# Design review: a minibinder against SinR

The target was the helix-turn-helix transcriptional regulator SinR.

Target sequence: MDNNISIIGLNIKRIRQEKGISAYRLAKEANVGASTISQIESGKRQSLNTKTIEKIANVLGVATDELLSVEEDVEYIVTDVEQTMHLVLSSDELTLDDIEMSAEEKAQLKMAIEIALNSIRKQRKK

Starting binder, 76 residues: SVVFRGNPNGEQMATLMFQHLRRAVKQQKEEGKSPEESIAEYEKLAEGFRDPRKKAAWEQAIAKLKVYVAREEAAQ

A model of the two together, with the target as the first chain:
Amino acid sequence: MDNNISIIGLNIKRIRQEKGISAYRLAKEANVGASTISQIESGKRQSLNTKTIEKIANVLGVATDELLSVEEDVEYIVTDVEQTMHLVLSSDELTLDDIEMSAEEKAQLKMAIEIALNSIRKQRKK
Amino acid sequence: SVVFRGNPNGEQMATLMFQHLRRAVKQQKEEGKSPEESIAEYEKLAEGFRDPRKKAAWEQAIAKLKVYVAREEAAQ
């Protein structure tokens, strides 16, 4: 199973490499543990506390939201069926039978899917 | 698994942010931090956002996270 690298880990690696800062230097200048940067960048760690995020942003010279943002041309792995369907149904260019779906058609399909998912959840509780 | 790549719109951004927050909350809970405490920290982080589109997506992701947490608690 591949590592699921967090959005924070992807952004820290991208931004520090753009600025020419090693993970070791970043950890030292942000006054965080040397393994903290490597763990978040590898996916071993999925979260950082707020103060750590702010310290890293400060050293990198970026606003906090740049560490937490979703970026174009980055690949994100999605395994959850509900999240996958939300991503698909939010697409501007989604078609059915080679005809672009309207907002009304997407809303109709989203509702049906949510009903089915909730039914599955209820069956699991039995 | 599915790979998403592209220029995310606001709803797609919120969906991807929610996926991250859910994983983070699960790991933090295993480490002893309550989901409520984690959510409060995420709400505080929103105050530092400069980009209003990213801020709106982040707040939507938190709303999705609250629904997820409530559903998990009801399943106990």

The site combined an exposed strand edge at target Tyr76 to Val78, hydrophobic surfaces around Leu68, Val70 and Leu87, and a polar loop at Lys44 to Ser47. The starting binder paired its N-terminal strand with that edge, laid its first helix across the site, and reached target Asp65 and Leu68 with residues in and between its other two helices.

All structures and binding changes described here were computational predictions, not experimental observations.

## 1. Val2 to Lys and Trp58 to Met

Had the starting binder taken on Val2 to Lys and Trp58 to Met, the predicted result would have been weaker binding. Binder Lys2 kept the backbone hydrogen bond to target Val78 but lost valine's packing against Thr84. In the third helix, Met58 did not maintain tryptophan's contact with target Leu68. Neither mutation could be blamed alone, and the starting design remained the running best.

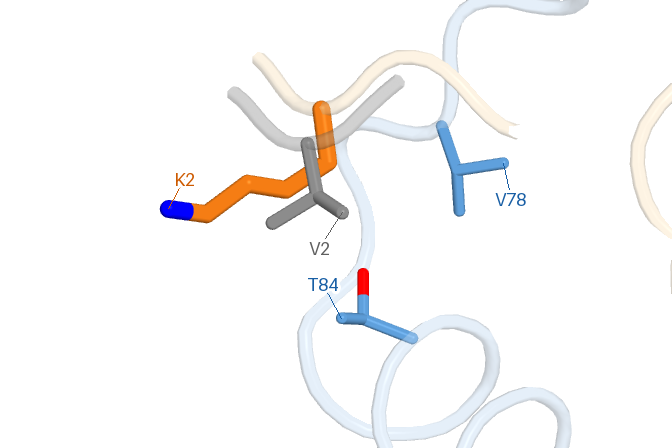
Val2 to Lys, with the old side chain in gray, the new one in orange, and target Val78 and Thr84 in blue. Throughout, dashed lines are the polar contacts of just the one model drawn; the discussion ignores those that don't recur across predictions.

## 2. Leu16 to Met, Ala24 to Gln and Ala75 to Glu

The modelled effect of Leu16 to Met, Ala24 to Gln and Ala75 to Glu was a severe impairment. No reliable bound arrangement emerged, and the variant was dropped. In the binder's first helix, Leu16 had nestled among target Val70, Tyr76 and Leu87, whereas both alanines had only grazed the target. That made the leucine a plausible but unproven source of the loss.

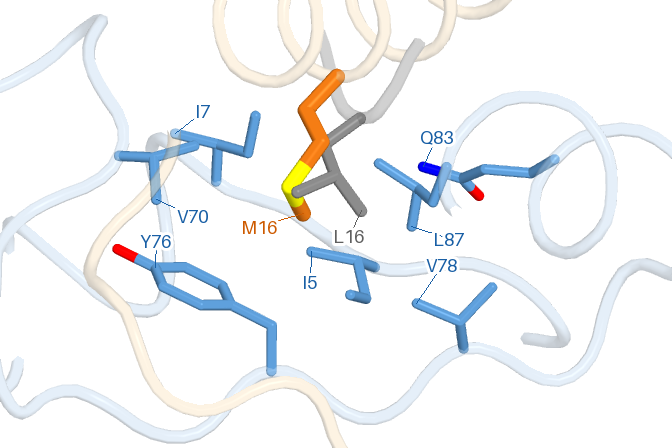
Leu16 to Met amid target residues including Val70, Tyr76 and Leu87.

## 3. Val3 to Thr, Thr15 to Ser and Asp51 to Asn

Benchmarked against the running best, the variant with Val3 to Thr, Thr15 to Ser and Asp51 to Asn ranked about equally for predicted binding. Binder Thr3 still lay against target Glu75, and Asn51 kept a backbone hydrogen bond to target Asp65. The smaller Ser15 loosened its contact with target Gln83 and Leu87. None was carried forward.

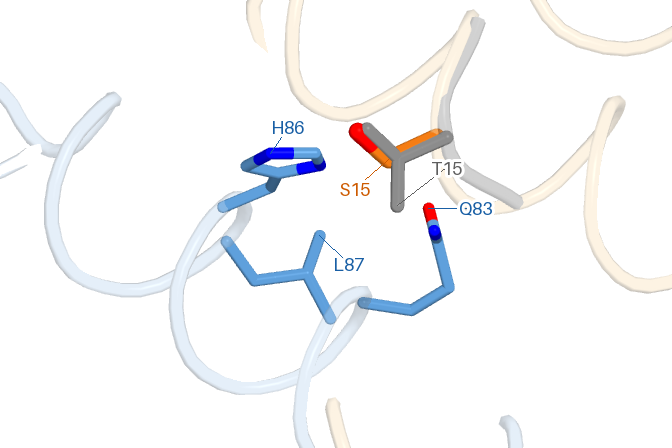
Thr15 to Ser beside target Gln83, His86 and Leu87.

## 4. Ala75 to Glu

Relative to the running best, Ala75 to Glu was predicted to give an equivalent binder. Near the binder's C-terminus, the glutamate reached target Lys125, but the complementary charge brought no clear benefit and was not kept. This suggested that variant 2 had suffered from its other mutations.

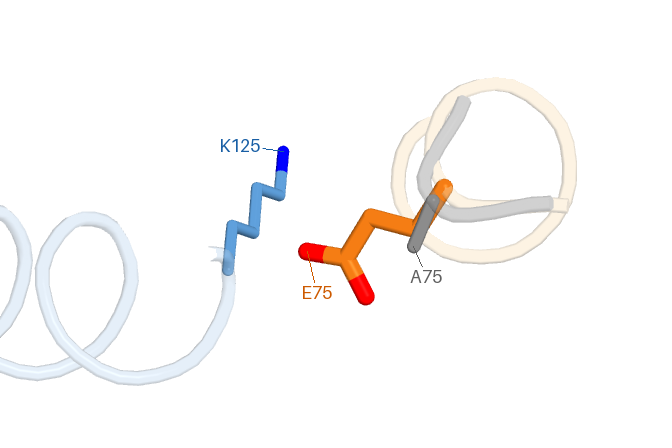
Ala75 to Glu beside target Lys125.

## 5. Gly6 to Ala

The computed binding change for Gly6 to Ala was a decrease. Just past the binder's strand, alanine kept the backbone hydrogen bond to target Asp73, added one to Val74 and touched Tyr76, while binder Arg23 lost its bond to target Gln46. The local gains did not explain the result; the loop may have needed glycine's backbone freedom. Glycine stayed.

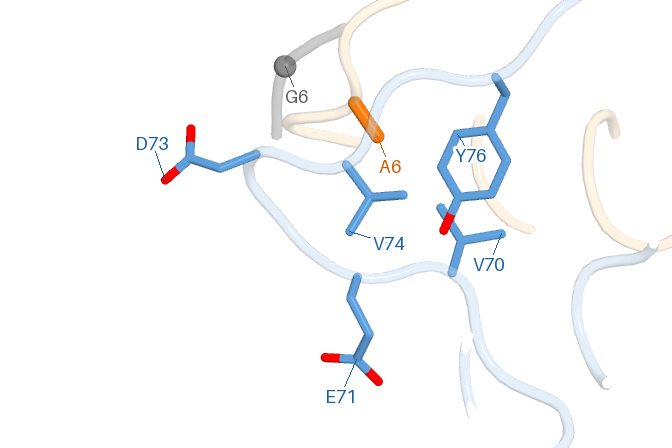
Gly6 to Ala near target Asp73, Val74 and Tyr76.

## 6. Pro8 to Leu, Leu16 to Tyr and Gln27 to Tyr

Had the binder adopted Pro8 to Leu, Leu16 to Tyr and Gln27 to Tyr, the expected result would have been a large loss of binding. Binder Leu8 preserved contact with target Val70. So did Tyr16, but it lost target Tyr76 and Leu87, perhaps because the ring fitted poorly. Binder Tyr27 rested against target Arg45 and Gln46 without glutamine's hydrogen bonds to that loop's backbone. Either tyrosine could have been costly, and the set was discarded.

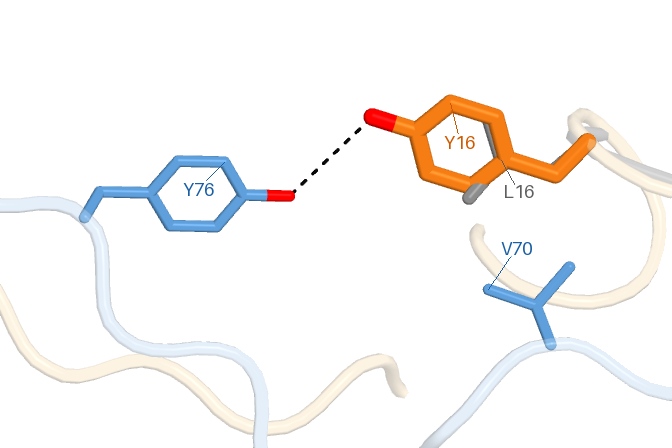
Leu16 to Tyr near target Val70 and Tyr76, with the old binder overlaid on the new pose.

## 7. Asn9 to Tyr and Arg71 to Glu

Asn9 to Tyr with Arg71 to Glu meant a large predicted impairment. Binder Tyr9 lost asparagine's hydrogen bond to the backbone of target Ser90, and nearby binder Gln12 lost its hold on target Leu87. Binder Glu71 removed a like-charge pairing with target Arg121 but formed no lasting contact. Disruption around the binder's first loop may have outweighed any electrostatic relief. Neither mutation was kept.

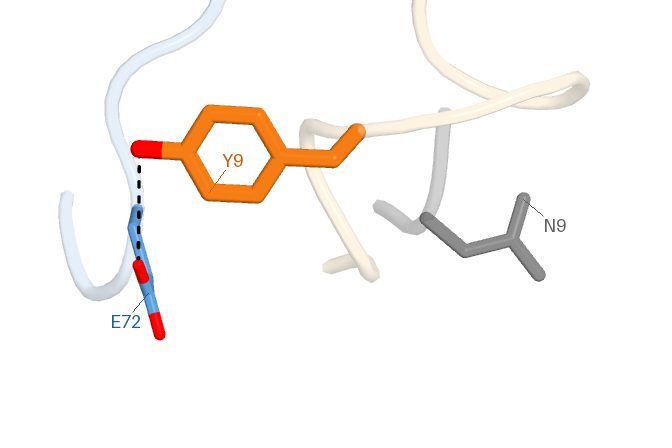
Asn9 to Tyr near target Glu72, with the old binder overlaid on the new pose.

## 8. Gly6 to Pro and Arg71 to Ala

Set against the running best, the variant with Gly6 to Pro and Arg71 to Ala ranked far lower for predicted binding. Proline, which restricts the backbone and lacks an amide hydrogen, lost glycine's bond to target Asp73. Binder Ala71 no longer reached target Arg121. The result fitted a need for glycine, although the two effects were not separated, and both mutations were dropped.

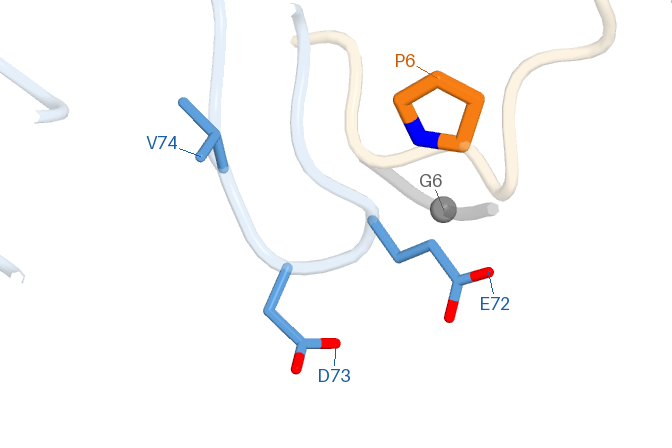
Gly6 to Pro beside target Glu72, Asp73 and Val74.

## 9. Gly48 to Arg

Relative to the running best, Gly48 to Arg made a better predicted binder. In the binder's second helix, glycine had made no consistent contact. Arginine formed a salt bridge with target Glu54 and leaned against Thr64, so the gain probably came from a long, positive side chain reaching an acidic partner. This variant became the running best.

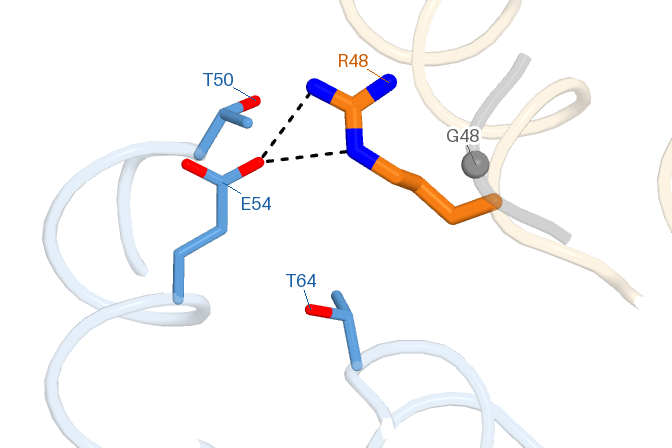
Gly48 to Arg near target Thr50, Glu54 and Thr64.

## 10. Gln27 to Leu

For Gln27 to Leu, the predicted change in binding was a large decrease. Leucine still touched target Gln46 but could not reproduce glutamine's hydrogen bonds to the backbone of Lys44 and Gln46. Binder Arg23 also lost contact with target Gln46. This exposed loop apparently needed a polar partner, and the mutation was rejected.

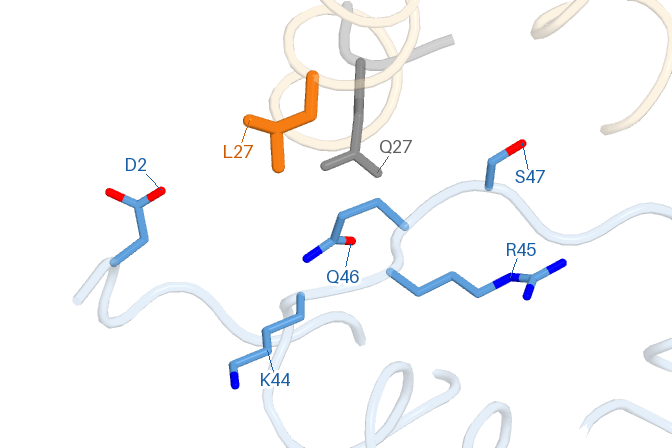
Gln27 to Leu beside target Lys44, Arg45, Gln46 and Ser47.

## 11. Phe49 to Glu

Had the binder taken on Phe49 to Glu, modelled binding would have fallen sharply. Phenylalanine, in the loop after the binder's second helix, had covered target Asp65 and Leu68. The variant could not be placed reliably on the target and was dropped. Glutamate plausibly both removed hydrophobic packing and brought negative charge up to an aspartate.

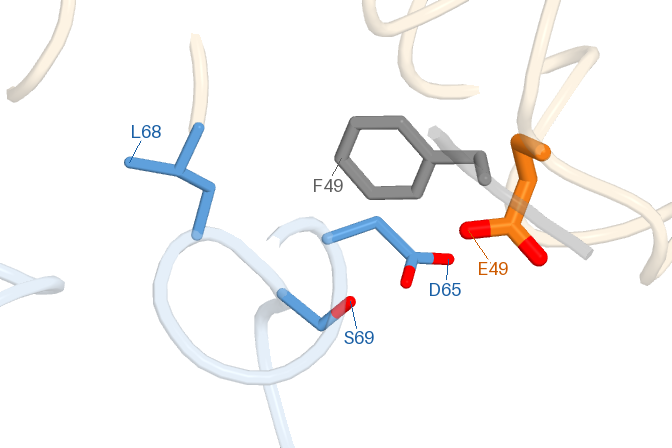
Phe49 to Glu near target Asp65, Leu68 and Ser69.

## 12. His20 to Asn and Lys64 to Leu

The predicted effect of His20 to Asn and Lys64 to Leu was an improvement. In the binder's first helix, Asn20 stayed against target Ser6 and Ile7, gave up Ile8, and gained a hydrogen bond to the Ile7 backbone. Binder Lys64 had only brushed target His86, and leucine made no stable contact. The new bond was the likelier explanation, though it was not isolated. Both mutations joined the running best.

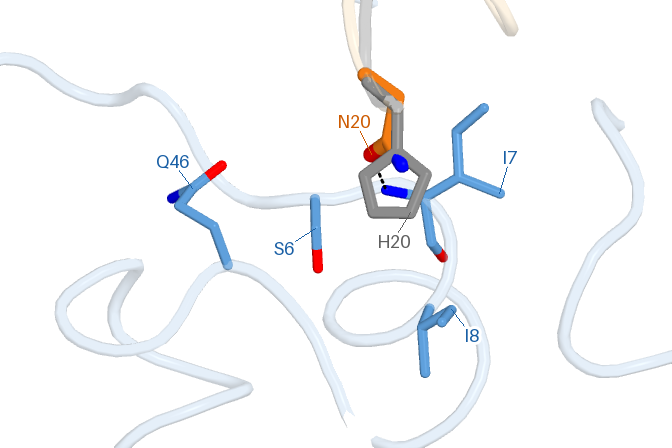
His20 to Asn near target Ser6, Ile7, Ile8 and Gln46.

## 13. Asn7 to Lys, Gln27 to Glu and Trp58 to Arg

Benchmarked against the running best, the variant with Asn7 to Lys, Gln27 to Glu and Trp58 to Arg ranked higher for predicted binding. Binder Lys7 kept contact with target Glu72, now with a complementary charge. Binder Glu27 lost the bond to target Lys44, retained that to Gln46, and bonded to both the backbone and side chain of Ser47. Its charge may also have suited this basic loop. Binder Arg58 largely withdrew from target Leu68. All three were carried forward, with individual contributions unresolved.

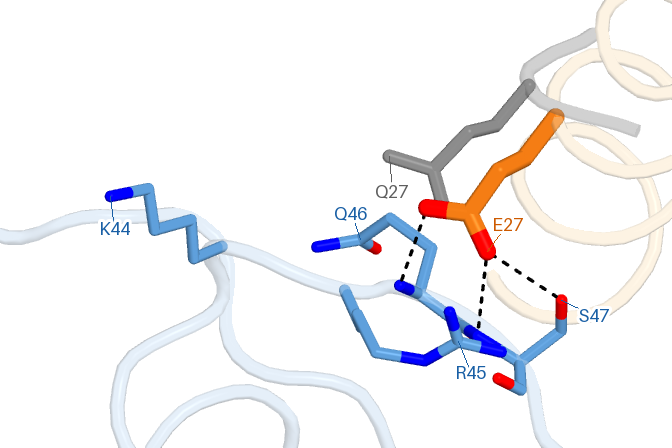
Gln27 to Glu beside target Lys44, Arg45, Gln46 and Ser47.

## 14. Val2 to Met

Compared with the running best, Val2 to Met gave about the same computed binding. Methionine preserved the strand pairing with target Val78 and the Thr84 contact, and extended to Leu87 and Val88. The extra packing brought no clear advantage, so valine stayed.

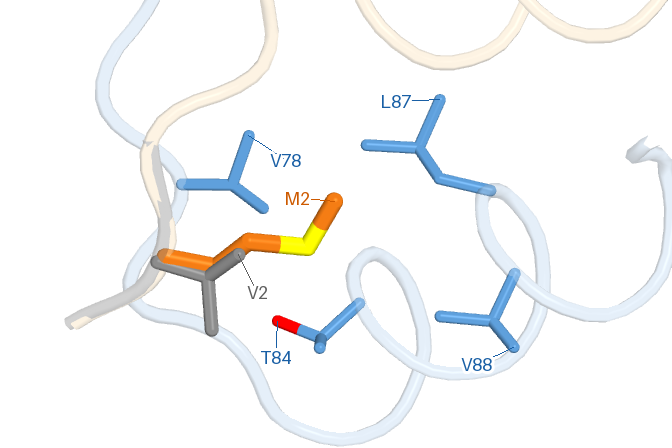
Val2 to Met among target Val78, Thr84, Leu87 and Val88.

## 15. Glu11 to Asn

The predicted binding change for Glu11 to Asn was essentially none. Near the start of the binder's first helix, both side chains only skimmed target Ser90, consistent with a peripheral position. The mutation was not kept.

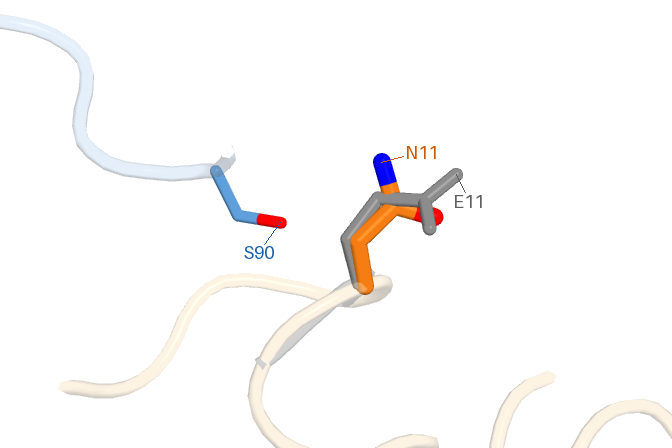
Glu11 to Asn beside target Ser90.

## 16. Asn9 to His

Had the binder adopted Asn9 to His, weaker binding would have been expected. Histidine kept the bond to the backbone of target Ser90 and added packing there, but binder Gln12 lost its bond to the backbone of target Leu87. Tyrosine had come with the same loss, suggesting that a ring here disturbed its neighbors. Asparagine stayed.

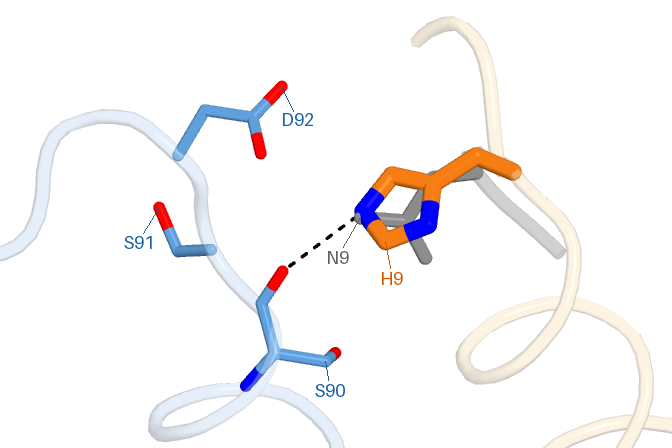
Asn9 to His beside target Ser90, Ser91 and Asp92.

## 17. Thr15 to Glu

Thr15 to Glu was predicted to be a wash. Glutamate kept contact with target Gln83 and Leu87 and added a hydrogen bond to His86. Meanwhile, binder Ser1 and Phe18 lost their respective contacts with target Thr79 and Gln83, possibly offsetting the gain. The running best was unchanged.

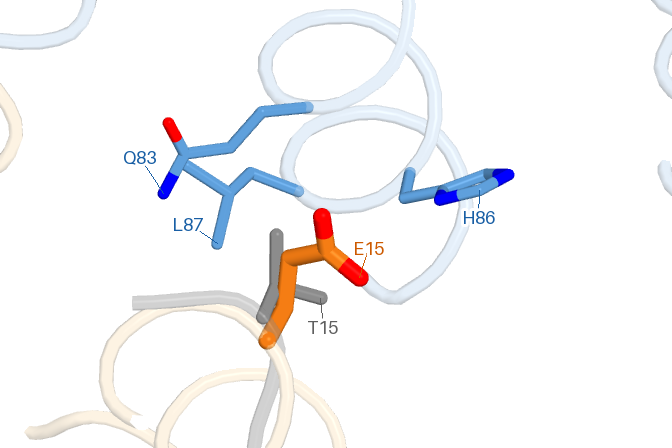
Thr15 to Glu beside target Gln83, His86 and Leu87.

## 18. Arg23 to Lys and Leu45 to Phe

Against the running best, the variant with Arg23 to Lys and Leu45 to Phe ranked about equally for predicted binding. Binder Phe45 extended the second helix's packing from target Leu68 to Thr50, Ile53 and Thr64, while binder Lys23 lost arginine's hydrogen bond to target Asn4. The effects may have cancelled, or both may have been small. Neither mutation was kept.

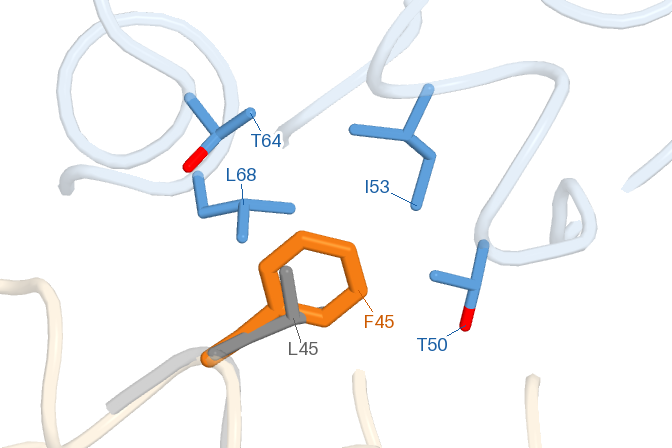
Leu45 to Phe among target Thr50, Ile53, Thr64 and Leu68.

## The best design

Variant 13 was the best overall, with far better predicted binding than the start. It carried Asn7 to Lys, His20 to Asn, Gln27 to Glu, Gly48 to Arg, Trp58 to Arg and Lys64 to Leu, and its interface was modelled with confidence.

Final sequence: SVVFRGKPNGEQMATLMFQNLRRAVKEQKEEGKSPEESIAEYEKLAERFRDPRKKAAREQAIALLKVYVAREEAAQ

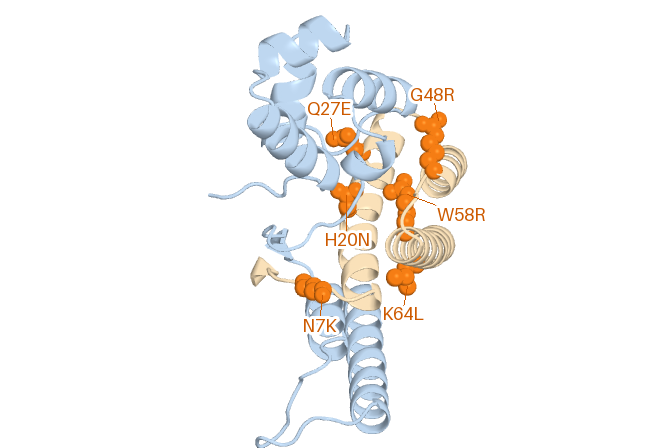
The final complex, with the target in pale blue, the binder in pale orange, and side chains that differ from the start as orange spheres.

## What SinR wants from a binder

The predictions favored a binder strand paired through Val2 and Phe4 with target Val78 and Tyr76, followed by a flexible Gly6 and a compact, polar Asn9 in the binder's loop. They also favored keeping hydrophobic side chains at binder Phe49, against target Leu68, and less certainly at binder Leu16, among target Val70, Tyr76 and Leu87.

Around that core, the predictions favored matched polar partners. The clearest gain was binder Arg48 opposite target Glu54. Binder Asn20, bonded to target Ile7, and binder Glu27, bonded to target Gln46 and Ser47, also belonged to improved variants, though each arrived with other mutations.

The predictions argued against a nonpolar side chain at binder position 27, an acid at 49, rings at 9, and replacing Gly6 or, more tentatively, Leu16. Added contacts at binder positions 2, 15, 45 and 75 brought no clear predicted gain.